The target is a DUF2492 family protein from Vibrio.

Target sequence: MSRSVHGHKVMDLLSESDKVFNKVEFLKEMAITFGEDAAFHTCSEKELSAEGLIDLLLNKGKFIESENGLTMAANSRCDH

Starting nanobody, numbered sequentially along the chain: QVQLQESGGGLVQPGGSLRLSCAASGRIDDNYAWSWFRQAPGKEREFVAVAFWKRGRIFYADSVQGRFTVSRDDAKNTVYLQMNSLKPEDTAVYYCAIDRVGGYRRGPTYWGQGTQVTVSS

Predicted structure:
Amino acid sequence: MSRSVHGHKVMDLLSESDKVFNKVEFLKEMAITFGEDAAFHTCSEKELSAEGLIDLLLNKGKFIESENGLTMAANSRCDH
Amino acid sequence: QVQLQESGGGLVQPGGSLRLSCAASGRIDDNYAWSWFRQAPGKEREFVAVAFWKRGRIFYADSVQGRFTVSRDDAKNTVYLQMNSLKPEDTAVYYCAIDRVGGYRRGPTYWGQGTQVTVSS
């Protein structure tokens, strides 16, 4: 039985990467990193598939999908 | 350390077919994912396909879905990319790569040297 992976670790995977991923590529990265059989959860949802988690994060506005791929929504800008 | 060798590239007319091979020099178990990437002149390297052999799931880029098929020969430790209905835009150097699955952090990717595919009349 696989450990469930919190969505924050998935967001970290995207934000820490130097590479821009489309959805299929990011599903690959999630499967490589956490395993093919991994299940995912957030504070509000559990037992999500990898695609289910990506869809949830898109729906919540945490991920943005464009012609250039998936990105984290709205970075905090520091006015220094 | 695993070495990967691609072969099967060449010149083919539009609409034709070509099969690429990626042979590994050492043992590769089902805890590795096998990928194909390509890089056309003047473009960034792009994802083509990935196979996860433990459950037999294979994912394709939209641009090749329905035209390209990944398969393997376990006895030869070799993965294939069957490319059908080839178009000039498929012209690129094709690379295979492997990644260890399930480490809960990214390990190194092992890359082949590439094989040229040219689709031209």
């Amino acid at each position: 039985m696989s450990r469930s992976v919190h969505g924050h670790k998935v967001m970290d995977l995207l934000s820490e990467s130097d590479k821009v991923f489309n959805k299929v590529e990011f599903l690959k990265e999630m499967a490589i990193t956490f395993g093919e059989d991994a299940a995912f959860h957030t504070c509000s949802e559990k037992e999500l598939s990898a695609e289910g988690l990506i869809d949830l994060l898109l729906n919540k506005g945490k991920f943005i999908e464009s012609e250039n791929g998936l990105t984290m929504a709205a970075n905090s800008r520091c006015d220094h | 350390q695993v070495q990967l060798q691609e072969s099967g590239g060449g010149l083919v007319q539009p609409g034709g077919s070509l099969r690429l091979s990626c042979a590994a020099s050492g043992r590769i178990d089902d805890n590795y994912a096998w990928s194909w990437f390509r890089q056309a002149p003047g473009k960034e390297r792009e994802f083509v396909a990935v196979a996860f052999w433990k459950r037999g799931r294979i994912f394709y880029a939209d641009s090749v879905q329905g035209r390209f098929t990944v398969s393997r020969d376990d006895a030869k430790n070799t993965v294939y990319l069957q490319m059908n209905s080839l178009k000039p835009e498929d012209t690129a150097v094709y690379y295979c790569a492997i990644d260890r699955v399930g480490g809960y952090r990214r390990g190194p990717t092992y890359w082949g040297q590439g094989t040229q595919v040219t689709v031209s009349s």

All structures and outcomes here are computed, and none has been confirmed by experiment.

Once F52P, R57H and R100L are made, the binder is predicted to grip the target far more loosely than the starting design does. In CDR2, F52 lay against the target's K28, A31, I32 and E36, and R57 formed a salt bridge with E36, while R100 in CDR3 only grazed I32. The candidate has no reliable placement, possibly because it gives up both an aromatic surface and a charge pair.

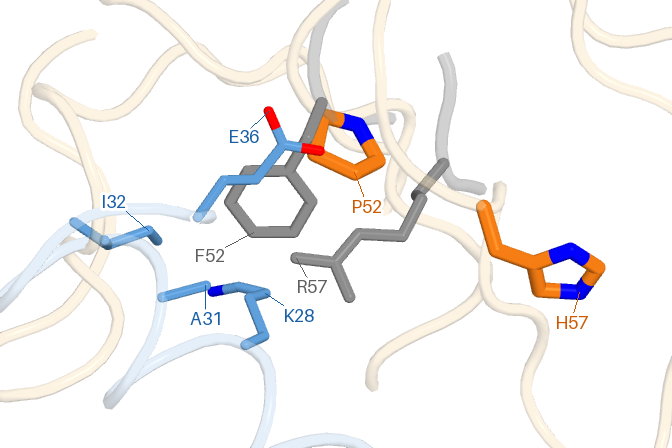
F52P and R57H overlaid on the earlier pose, with old side chains gray, new ones orange and target K28, A31, I32 and E36 blue. Here and below, any dashes link polar atoms that lie close in one sampled model; the description keeps to bonds found in a majority of the models.

When K54R is applied in CDR2, predicted binding persists essentially unchanged. Arginine keeps the positive charge and, like lysine, only brushes the target's E36. The starting sequence remains the working design.

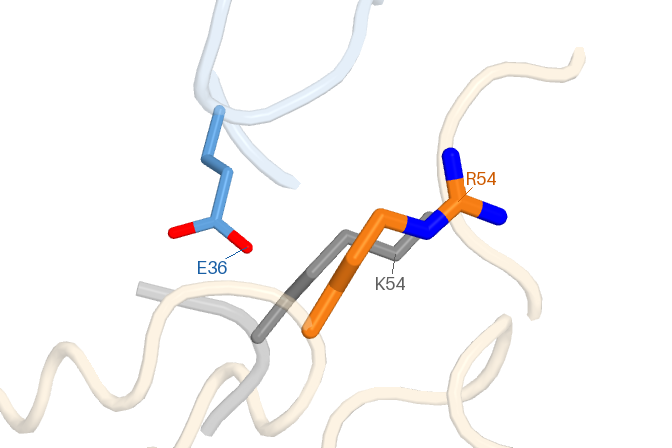
K54R beside target E36.

What I28T, G103P and P108E produce is weaker predicted binding, with an uncertain pose. The binder's I28 and P108 had no consistent contact, but G103 in CDR3 shared a backbone hydrogen bond with target T33. Proline restricts the backbone and lacks an amide hydrogen, so it may disrupt that pairing.

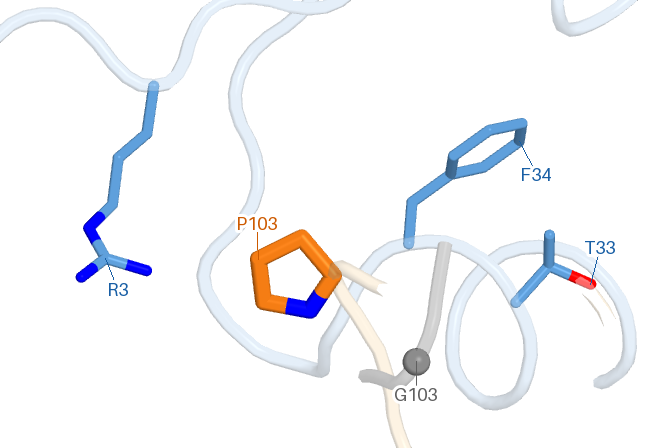
G103P with target R3, T33 and F34.

Once R57N, G102K and R106A are made, the modelled grip is far looser and the placement unreliable. Salt bridges from R57 to target E36 and from R106 to target E29 are no longer possible. A long side chain also replaces G102, whose backbone bonded to that of target I32. Any of these could be responsible.

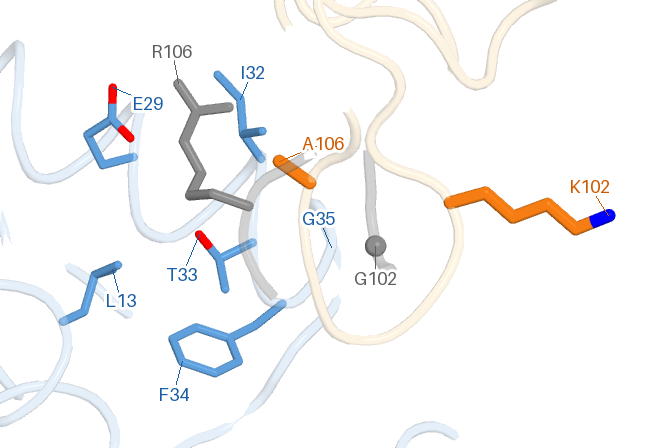
R106A and G102K overlaid on the earlier pose, with target L13, E29 and I32 to G35.

When S35A is applied in CDR1, binding should weaken sharply, and no dependable pose emerges. The serine made only a glancing contact with target K28, too little to explain the result. Its hydroxyl may instead support the nanobody's own structure.

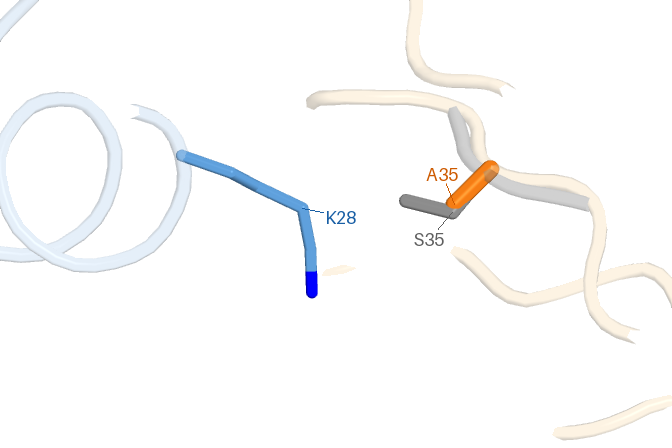
S35A overlaid on the earlier pose, with target K28.

What F52R, K54R and G102A produce is much weaker predicted binding, again without a settled pose. K54R was harmless alone, which points to the other substitutions. Arginine at 52 brings a positive charge toward the target's K28 and nonpolar A31 and I32, while alanine at 102 may hinder the backbone bond to I32.

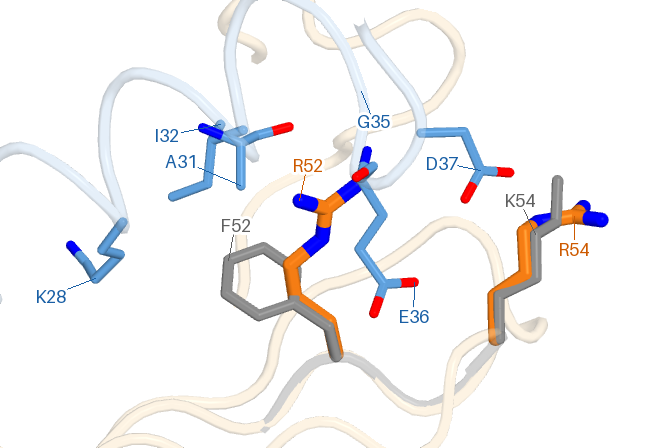
F52R and K54R overlaid on the earlier pose, with target K28, A31, I32 and G35 to D37.

Once A33V, R55A and Y104L are made, the binder is expected to hold the target more loosely, in an uncertain position. The substitutions enlarge a CDR1 residue that skimmed target I32, remove the salt bridge from R55 to target D37, and replace the CDR3 ring resting on target F34. Their effects cannot be separated.

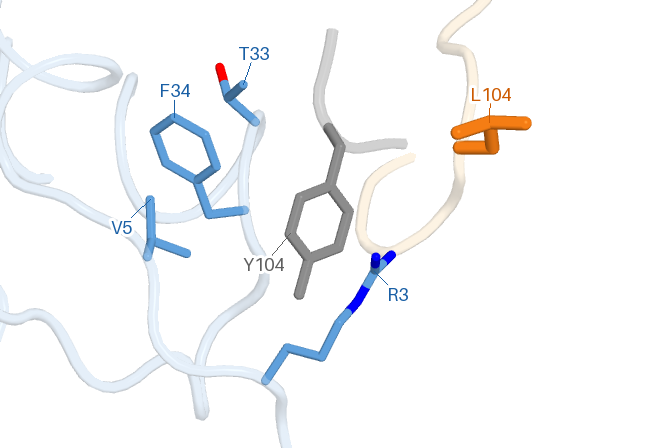
Y104L overlaid on the earlier pose, with target R3, V5, T33 and F34.

When W53V, K54R and D99E are applied, predicted binding strengthens. Position 53 stays clear of the target, E99 in CDR3 keeps the contact with target I32, and R54 now forms a salt bridge with target D37. Elsewhere, binder F59 settles against L27 and K28 and binder D62 hydrogen-bonds to N22, although the bonds from R57 to E36 and from G103 to T33 lapse. Since K54R changed little alone, the gain seems to need at least one of its companions. This candidate becomes the working design.

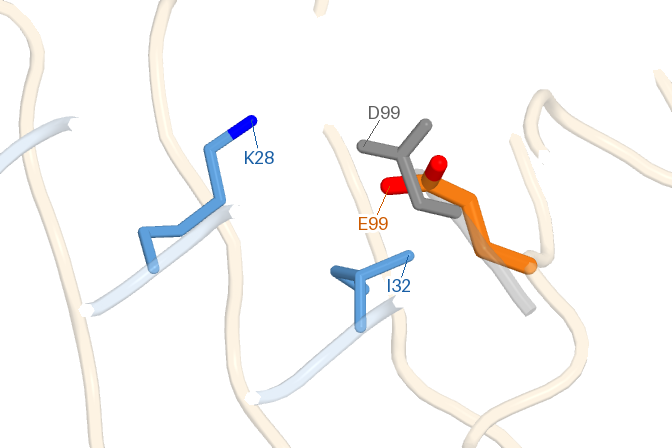
D99E with target K28 and I32.

What F59Y produces is essentially unaltered predicted binding. Either ring at this CDR2 position lies against target L27 and K28, and the added hydroxyl finds no evident partner. The working design keeps F59.

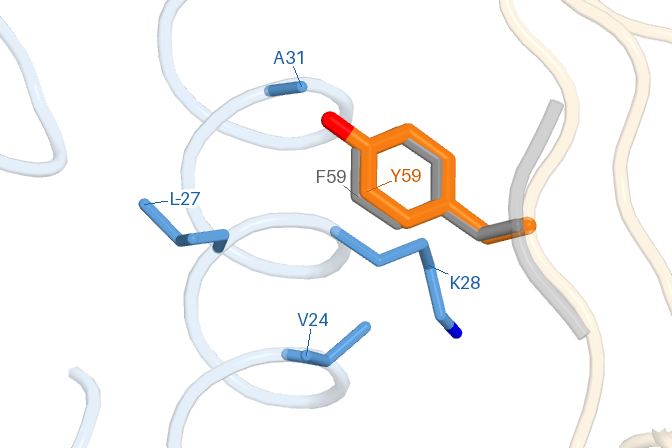
F59Y with target V24, L27, K28 and A31.

Once R54K, R100K and G102S are made, the modelled grip loosens. Lysine at 54 loses the salt bridge to target D37, and serine at 102 loses the backbone bond to target I32, while position 100 remains peripheral. Both losses are plausible causes, since arginine reaches farther than lysine and glycine permits backbone angles that serine disfavors.

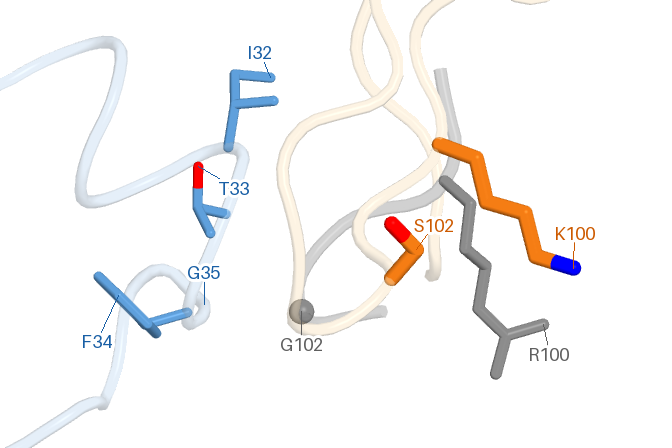
G102S and R100K with target I32 to G35.

When R55T, R57K and G103L are applied, binding should strengthen. T55 gives up the salt bridge to target D37 but hydrogen-bonds to E36. K57 takes over D37 and also bonds to the backbone of E36, which R57 had only been brushing. L103 restores the backbone bond to target T33, and new salt bridges join binder R54 to E36 and binder E99 to K28. A few contacts disappear, including the bond from D62 to target N22, but the richer polar network probably outweighs them. All three substitutions enter the working design.

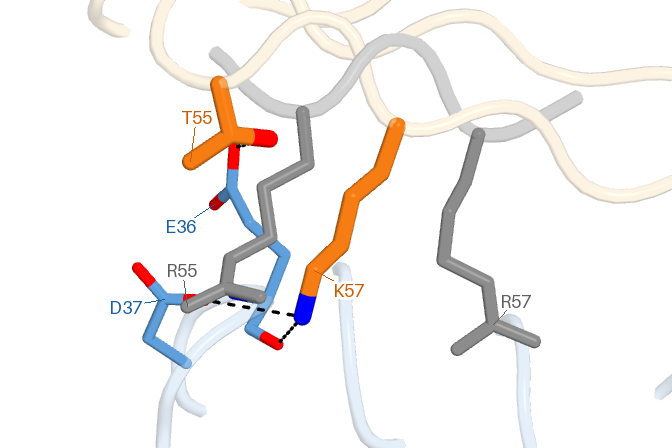
R55T and R57K with target E36 and D37.

What R54K, V101A and G102S produce is far weaker predicted binding and no trustworthy pose. R54 had bridged both target E36 and D37, while V101 and G102 held target I32 through side chain and backbone, respectively. R54K and G102S have now failed together twice, so neither can be singled out.

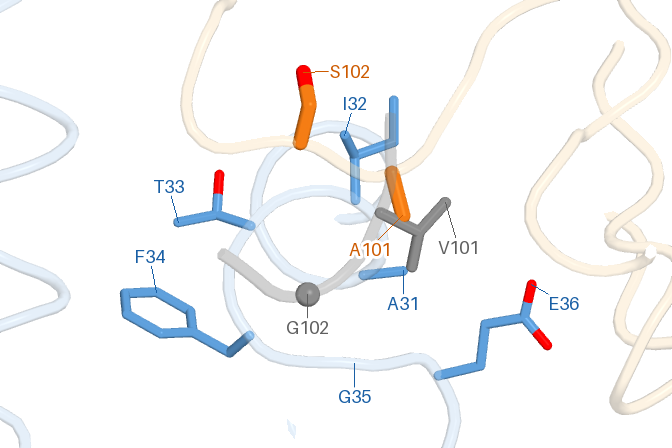
V101A and G102S with target A31 to E36.

Once F52Y, L103A and Y104I are made, the predicted grip is much looser and the pose unresolved. A hydroxyl may fit poorly where F52 met target A31, I32 and E36. The other substitutions alter both residues whose backbones bonded to target T33, and remove the ring that covered target V5 and F34.

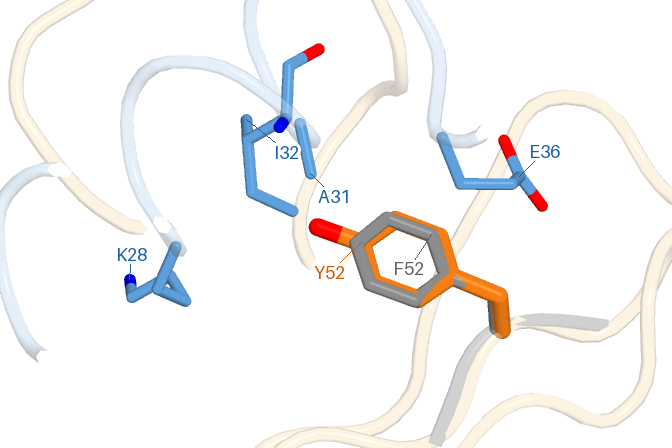
F52Y overlaid on the earlier pose, with target K28, A31, I32 and E36.

When F59L, V101S and R106G are applied, binding should weaken greatly. L59 still meets target L27 and K28, and S101 still meets I32, though a polar side chain suits it less. Glycine at 106 loses the salt bridge to target E29, and binder K57 lets go of E36 and D37. These polar losses offer the likeliest explanation.

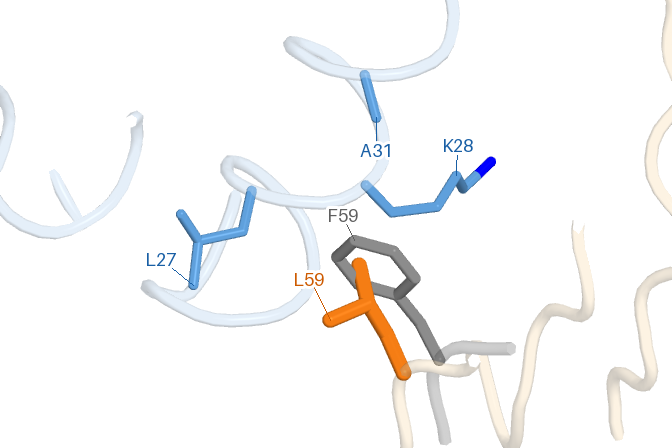
F59L with target L27, K28 and A31.

What F59I produces is tighter predicted binding. Phenylalanine lay firmly against target L27 and K28, whereas isoleucine only skims V24, K28 and A31. Binder Y104 gains contact with target R3, but K57 loses its salt bridge to D37. The contacts do not readily explain the gain, although it belongs to this substitution alone, and I59 joins the working design.

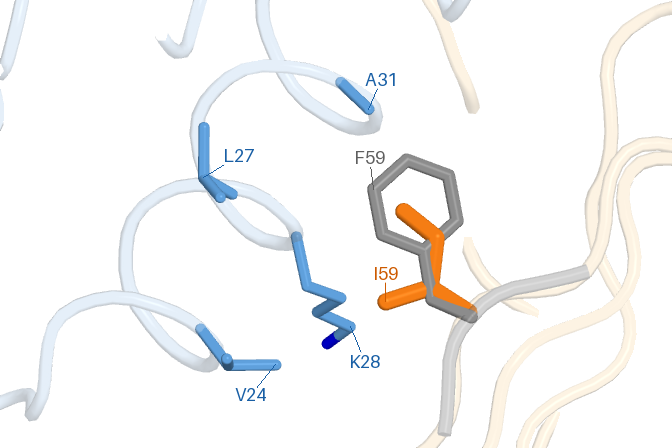
F59I with target V24, L27, K28 and A31.

Once R54N, L103T and R105T are made, the binder is expected to grip more loosely. T103 preserves the backbone bond to target T33, and position 105 stays marginal. The short, neutral N54, however, forfeits the salt bridges to target E36 and D37, and binder K57 loses its bond to E36. Weaker engagement of this acidic pair is the probable cause.

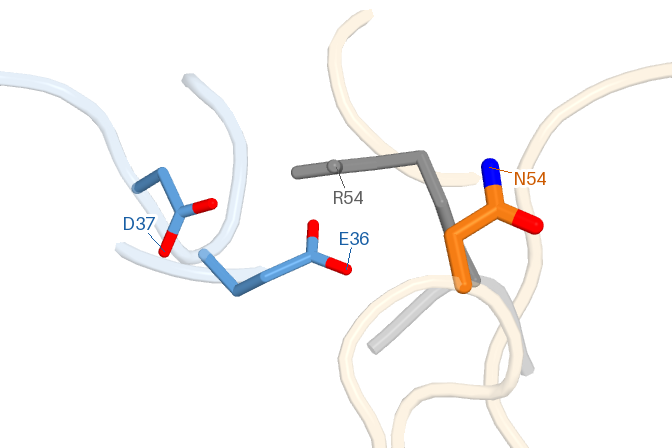
R54N with target E36 and D37.

When F52L, I59L and R105P are applied, predicted binding weakens. L52 keeps target A31 and E36 but no longer reaches I32, L59 rests on L27 and K28, and P105 merely grazes T33. Binder V53 and R54 gain backbone hydrogen bonds to E36, while R54 loses its salt bridge there and K57 its hydrogen bond. The exchange may not make up for the smaller side chain at 52.

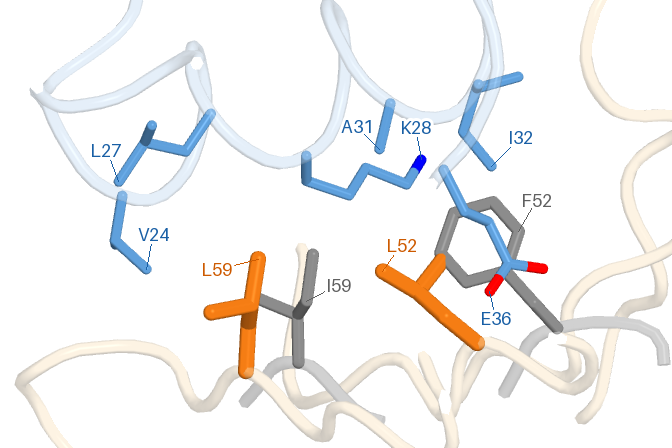
F52L and I59L with target V24, L27, K28, A31, I32 and E36.

What Y104K produces is roughly unaltered predicted binding. Lysine abandons the ring's contacts with target R3, V5 and F34 and brings a like charge near R3, yet the backbone bond to T33 survives and binder R106 gains contact with I32. The backbone may therefore matter more here than the ring. The working design keeps Y104.

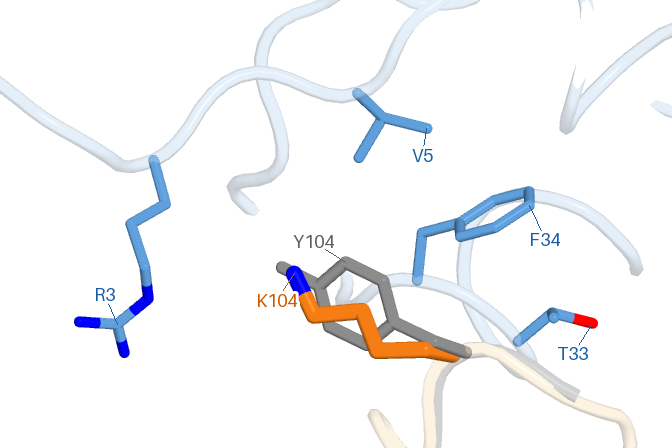
Y104K with target R3, V5, T33 and F34.

The best design overall carries W53V, K54R, R55T, R57K, F59I, D99E and G103L. Its interface is confidently modelled, and its predicted binding is far stronger than that of the starting nanobody.

Final sequence: QVQLQESGGGLVQPGGSLRLSCAASGRIDDNYAWSWFRQAPGKEREFVAVAFVRTGKIIYADSVQGRFTVSRDDAKNTVYLQMNSLKPEDTAVYYCAIERVGLYRRGPTYWGQGTQVTVSS

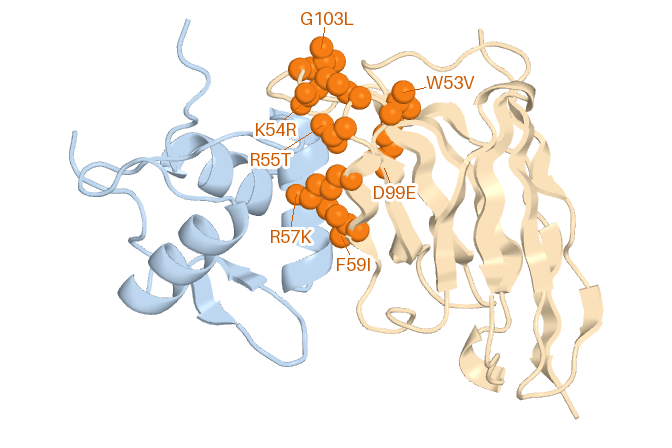
The final complex, with the target pale blue, the binder pale orange and the side chains that differ from the start as orange spheres.

The predictions favor a binder that covers the target's helical face from V24 to F34 and engages the acidic loop residues E36 and D37. Binder F47, V50, F52 and V101 supply nonpolar surface against target E25, K28, A31 and I32, and isoleucine is preferred to an aromatic ring at 59. The acidic pair suits arginine at 54, supported by hydrogen-bonding T55 and K57, while glutamate at 99 complements target K28. Binder positions 102 to 104 pair through their backbones with target I32 and T33, with glycine retained at 102, leucine accommodated at 103, and either tyrosine or lysine at 104.

The clearest substitution to avoid is S35A, which is sharply unfavorable on its own. The predictions also argue against replacing F52 or G102, removing the charge from R54 or R106, and placing proline at 103, although each of these was tested only alongside other substitutions.